Client: My target is the UPF0235 protein Adeh_1087 from Anaeromyxobacter dehalogenans: MAWARDEGGAAVLEILVQPRASRTRAVGEHDGRLKIQLAAPPVDGAANAALVEFLAVALGVRRADVALLRGEAGRRKTVRVAGITAAAAVAALAP

The starting design is a 63-residue minibinder: SEEELRRFGKTNYPRAARIARKDPKLRKLLRKAERAKSVEEAYFYAGKVLRIYIEKKGELPEQ

Predicted complex (target, then binder):
């Protein structure tokens, strides 16, 4: 998948967030990123917290295993998830 | 069959992940899915998590 790669025992995910959604879900690839709708206001802290929580639950990892590498502000985010392969991330998140 | 488990895991991976957070034995098995080198292998182990849960509880976990 274009949006997931292996890196040193972790998966690195390229994500496009869409805040103000009615529910949080992965909706597919958009511009080489996994588009994730977030039931969160378009405020960076709230969107980032919702994204981290969604990924932890969907991937079956702890919130501590999910690190935002880039995109603290803005909709384009790069996330590292420790202890999971890119293949497993794709299995969990591809619609 | 293995194909049935893969389909089950594909359809229900988040459910498998959720129930595995609550059960150490299932969590150990889900870690095999997390370490999988292919999507099909990840689906297979997620499917096994769900099958074991259903065999113990007699029903599918909630969404």
């Amino acid at each position: 998948m274009a949006w997931a790669r292996d890196e040193g025992g972790a998966a690195v995910l390229e994500i496009l967030v869409q805040p103000r959604a009615s529910r949080t879900r992965a909706v597919g690839e958009h511009d080489g990123r996994l588009k994730i709708q977030l039931a969160a206001p378009p405020v960076d802290g709230a969107a980032n917290a919702a994204l981290v929580e969604f990924l932890a639950v969907a991937l079956g990892v702890r919130r501590a295993d999910v690190a935002l590498l880039r995109g603290e502000a803005g909709r384009r985010k790069t996330v590292r998830v420790a202890g999971i392969t890119a293949a497993a991330a794709v299995a969990a998140l591809a619609p | 069959s293995e194909e049935e488990l893969r389909r089950f895991g594909k359809t229900n991976y988040p459910r498998a992940a959720r129930i595995a957070r609550k059960d150490p034995k299932l969590r150990k098995l889900l870690r095999k899915a997390e370490r999988a080198k292919s999507v099909e292998e990840a689906y297979f182990y997620a499917g096994k998590v769900l099958r074991i849960y259903i065999e113990k509880k007699g029903e599918l976990p909630e969404q």

Where does it sit?

Consultant: On a largely nonpolar patch spanning target residues 57 to 61 and 83 to 95. The binder's Y13, V39, A42 and Y43 meet an alanine-rich target helix, while its E34 and A36 engage the loop carrying target I84 and T85. Every structure and binding verdict here comes from prediction, not measurement.

Client: In binder helix 1, P14 grazes target A58 and A92. Is P14I better, worse or the same for binding?

Consultant: Worse, by prediction, so the start remains the parent, the design each mutant builds on. The mutant has no reliable placement. Proline may shape this helix in a way isoleucine cannot.

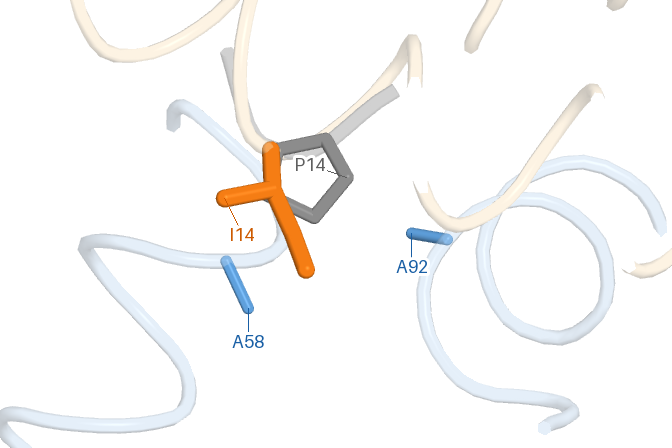
P14I overlaid on the parent's pose near target A58 and A92, with the old side chain gray, the new one orange and target residues blue. In every panel, a dashed line is a polar contact in that particular model; a bond that most other predictions lack is treated as absent in the text.

Client: E34, in helix 2, rests against target I84 and hydrogen-bonds through its backbone to T85. Is E34D worse than the parent?

Consultant: Yes, it is predicted to be worse, and its docking is uncertain. Aspartate keeps the charge but is a carbon shorter, so it probably offers I84 less nonpolar surface.

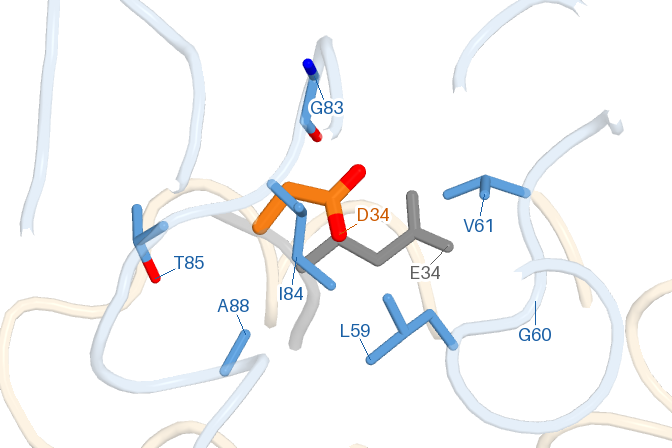
E34D overlaid on the parent's pose, with target residues including I84 and T85.

Client: V39, in helix 3, nestles against target A87, V90 and A91. Does V39G reduce affinity?

Consultant: Yes, predicted affinity seems to decrease, and no dependable pose emerges. Glycine removes the side chain covering that patch and may also loosen the helix.

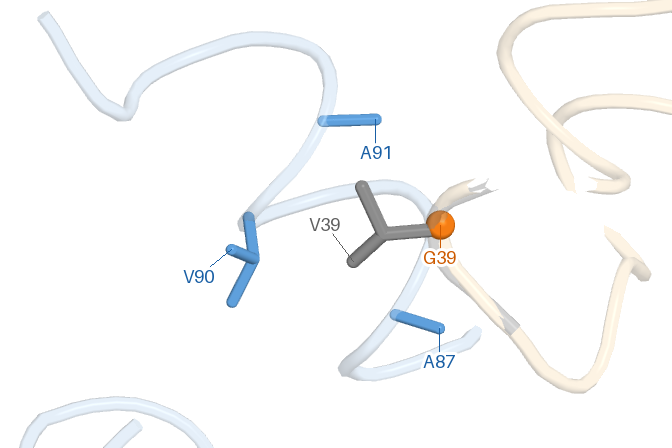
V39G overlaid on the parent's pose beside target A87, V90 and A91.

Client: The backbone of A36, in a binder loop, hydrogen-bonds to target T85. Is A36Y an improvement?

Consultant: No, a predicted regression, with no trustworthy pose. A backbone bond needs no large side chain, and tyrosine may crowd the loop.

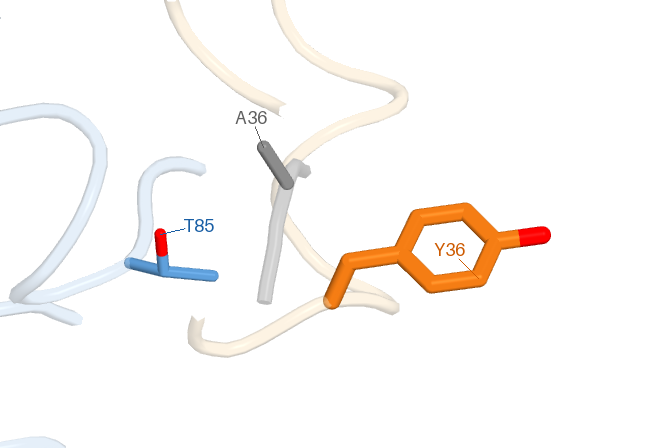
A36Y beside target T85.

Client: L30, in helix 2, just brushes target G60. How does L30F compare with the parent?

Consultant: It is predicted to be far better and becomes the parent. F30 only skims target L59, and binder A42 loses its contact with target A88, so the contacts don't explain the gain. Perhaps the ring improves packing between the binder's helices.

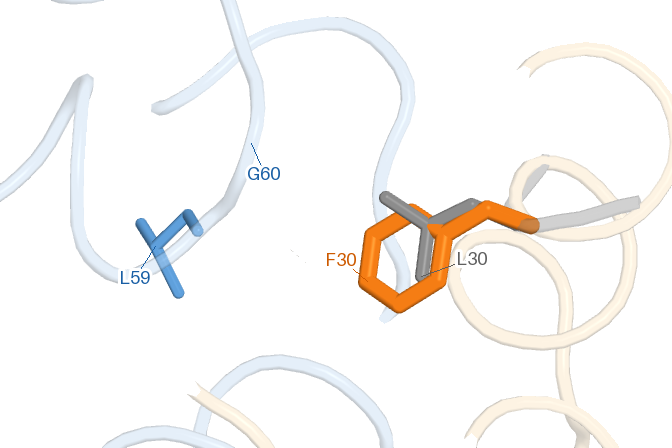
L30F near target L59 and G60.

Client: I54, in helix 3, has no consistent contact with the target. Is I54F worse than this new parent?

Consultant: Yes, modelled binding is worse. F54 makes no lasting contact either, so any cost of the larger ring may lie within the binder.

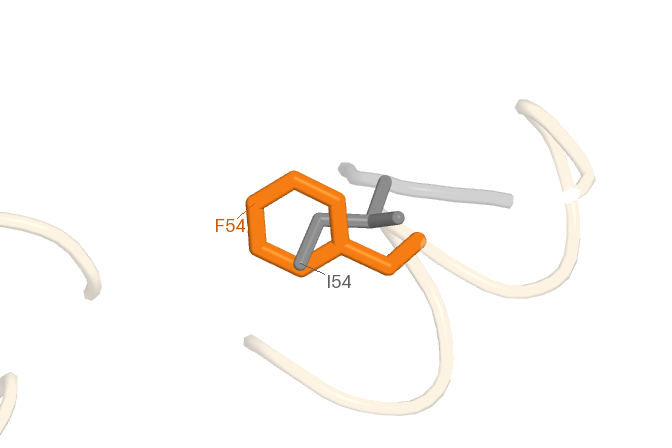
I54F, with no target residue close enough to draw.

Client: Back to V39 and its contacts with target A87, V90 and A91. Does V39E lower affinity?

Consultant: Yes, computed affinity drops sharply, and the placement becomes unreliable. Burying a charge there is probably costly. Together with the glycine mutant, this suggests the patch needs a nonpolar side chain.

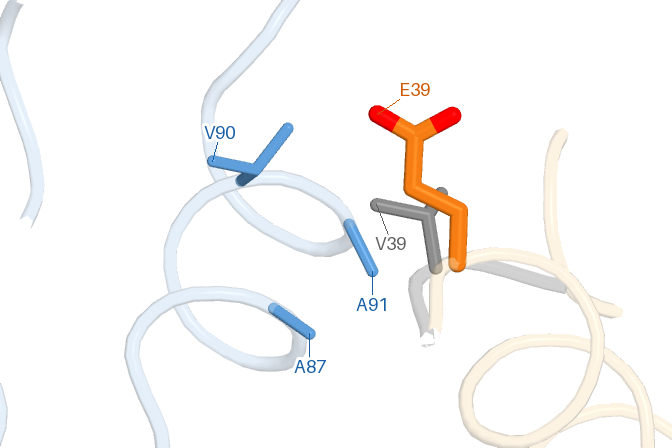
V39E overlaid on the parent's pose beside target A87, V90 and A91.

Client: Y13, in helix 1, lies against target A91 and A92. Does Y13P improve binding?

Consultant: No, the prediction is a large regression. P13 still meets A92 but loses A91. Proline covers less surface and may distort the helix as well.

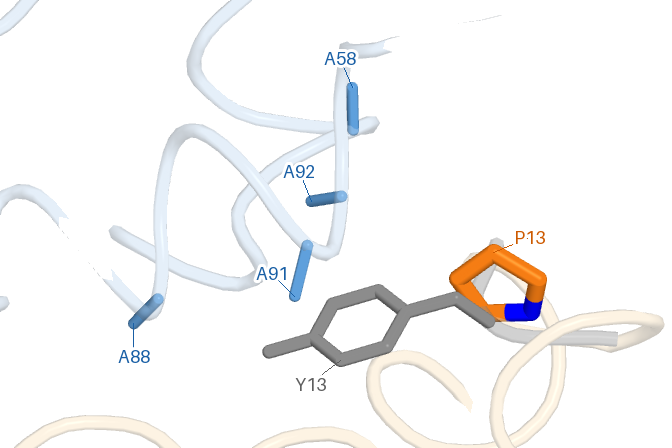
Y13P with target A58, A88, A91 and A92.

Client: A17, also in helix 1, lightly touches target V57 through G60. Is A17V better, worse or the same?

Consultant: Better in the prediction, so it joins L30F in the parent. V17 touches the same residues just as lightly. It may fill a little spare room, though the contacts show no clear cause.

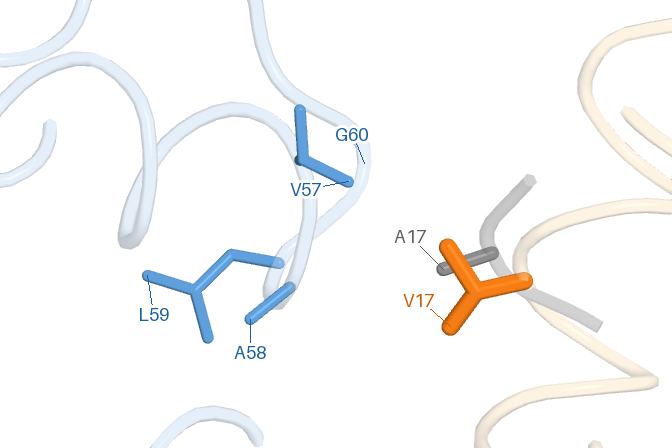
A17V facing target V57, A58, L59 and G60.

Client: Y43, in helix 3, leans on target A91. Is the Y43F mutant worse at binding?

Consultant: Yes, it is expected to be far worse. F43 still meets A91, so the contacts leave this unexplained. Only the hydroxyl is removed, which suggests that it supports the binder's structure or suits a partly exposed position.

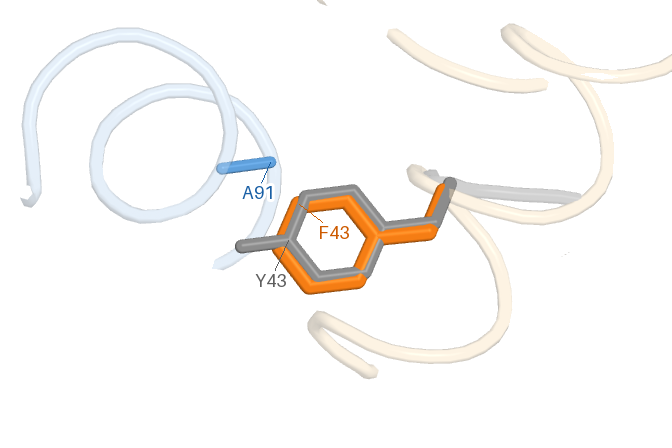
Y43F against target A91.

Client: Does the same mutation at Y13, which covers target A91 and A92, reduce affinity?

Consultant: Yes, Y13F seems to lower predicted affinity. Both contacts survive, so here too the ring alone appears insufficient, although no target partner for the hydroxyl is evident.

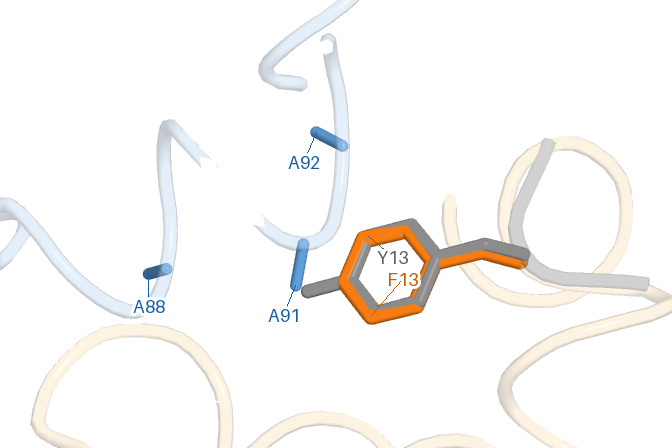
Y13F with target A88, A91 and A92.

Client: K22, in helix 1, makes no sustained target contact. Does K22R represent an improvement?

Consultant: No, modelled binding is neither better nor worse, and the parent keeps lysine. R22 doesn't engage the target either, and exchanging one positive side chain for another probably changes little.

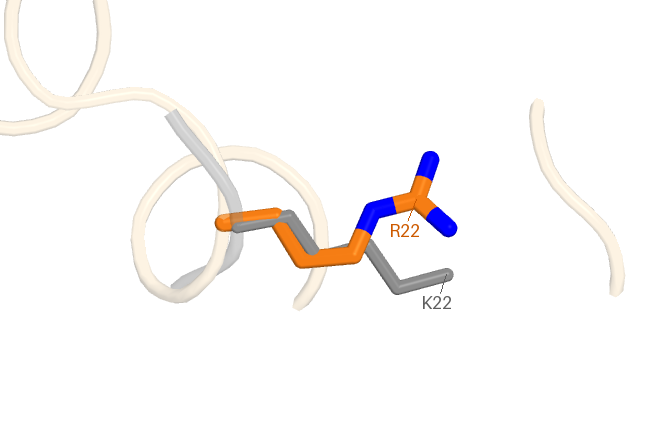
K22R, with no target residue within drawing range.

Client: K48, in helix 3, also lacks a regular target partner. Where does K48L stand against the parent?

Consultant: Its predicted binding is far worse, with no convincing pose. Direct contacts offer no explanation. Replacing a charge with a greasy side chain might disturb how the binder's helices assemble.

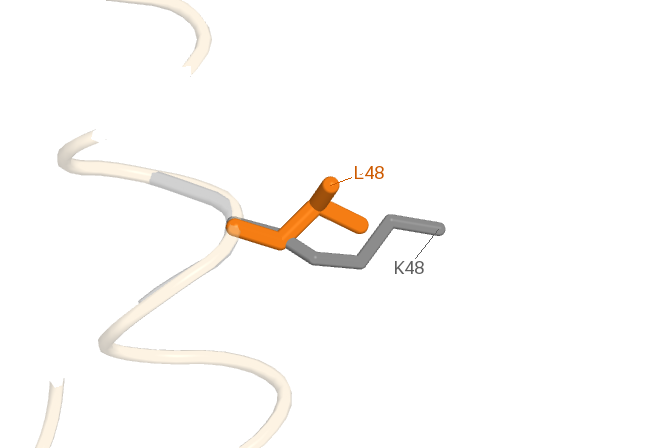
K48L overlaid on the parent's pose, with no target residue near enough to show.

Client: R27, in helix 2, has no stable hold on the target. Is R27M worse?

Consultant: Yes, far worse by prediction, and its position on the target is unresolved. Methionine is long but uncharged, so arginine's charge or hydrogen bonding may matter indirectly.

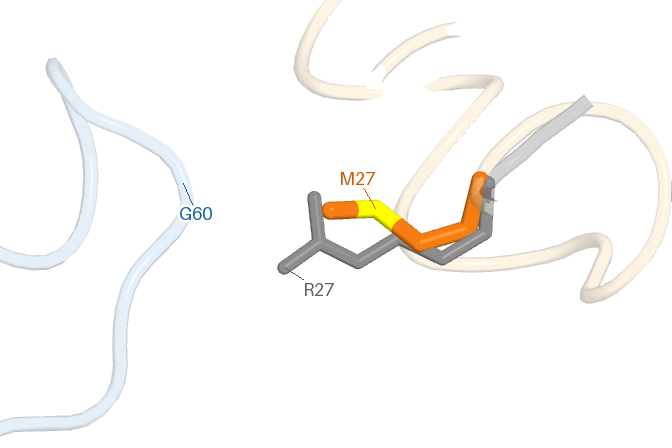
R27M near target G60.

Client: Returning to E34, with its packing against target I84 and backbone bonds to T85, does E34Y reduce affinity?

Consultant: No, computed affinity seems steady, so the parent stays. Y34 keeps those contacts and adds hydrogen bonds to the backbone of target L59 and G60. The cost of stripping water from those groups may cancel the benefit.

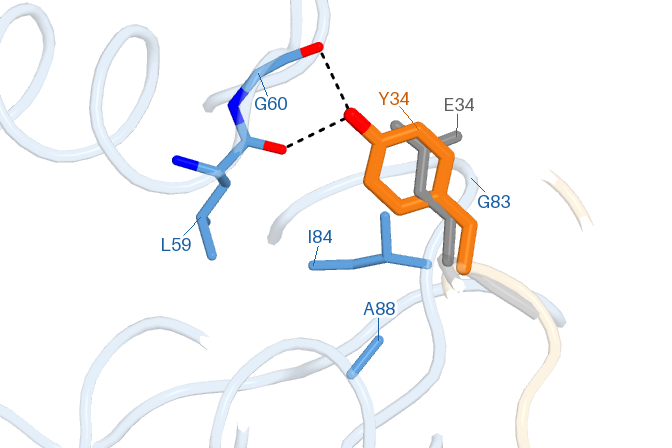
E34Y among target L59, G60, G83, I84 and A88.

Client: And R27 again, with no persistent target contact: is R27Q an improvement?

Consultant: No, a large predicted regression. Q27 likewise has no steady partner on the target. Since polar glutamine and nonpolar methionine both fall short, I suspect arginine's charge or reach matters, but the contacts can't confirm it.

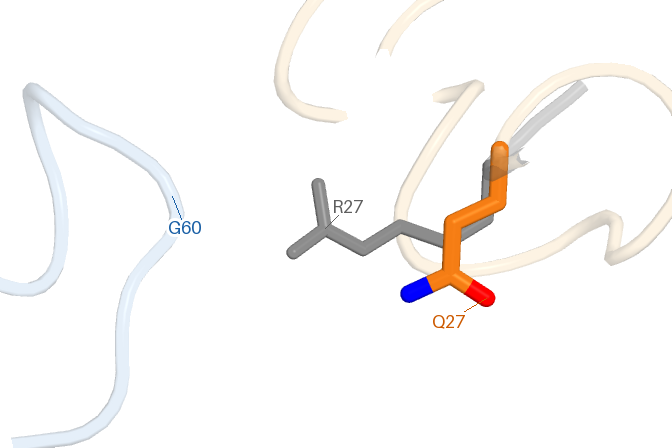
R27Q near target G60.

Client: The parent still has E34 against target I84 and T85. Is E34L better, worse or the same?

Consultant: Better, as predicted, and it is kept. L34 retains the I84 packing and the backbone bonds to T85. Leucine probably suits this nonpolar spot better than either acid, without tyrosine's bulk and hydroxyl.

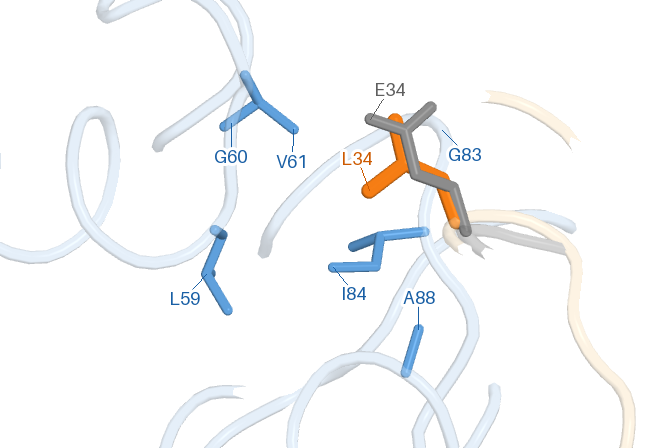
E34L among target L59, G60, V61, G83, I84 and A88.

Client: Which design comes out best overall?

Consultant: L30F/A17V/E34L, which has a confidently modelled interface and is predicted to bind far better than the start: SEEELRRFGKTNYPRAVRIARKDPKLRKLFRKALRAKSVEEAYFYAGKVLRIYIEKKGELPEQ

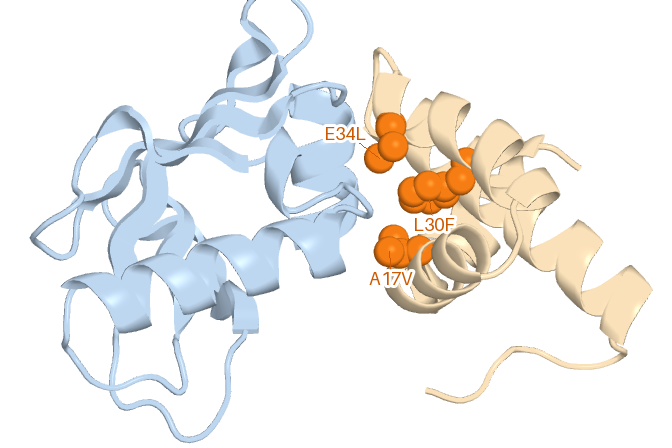
The whole final complex, with the target pale blue, the binder pale orange and the L30F/A17V/E34L side chains as orange spheres.

Client: So what does this target want from a binder?

Consultant: The predictions favor nonpolar packing against the target's helix, alongside backbone hydrogen bonds to its loop. Binder Y13, V39 and Y43 cover target A87, V90, A91 and A92, while binder L34 meets target I84 and, with A36, bonds to target T85. They favor tyrosine over phenylalanine at binder positions 13 and 43, valine at 39, leucine at 34 and small alanine at 36. At the fringe, near target L59 and G60, they prefer the somewhat larger nonpolar V17 and F30.

They disfavor glycine or glutamate at 39, aspartate at 34, proline at 13 and an aromatic ring at 36 or 54, and extra hydrogen bonds alone promise no gain. They also favor keeping binder P14, R27 and K48, even though these make little or no contact with the target.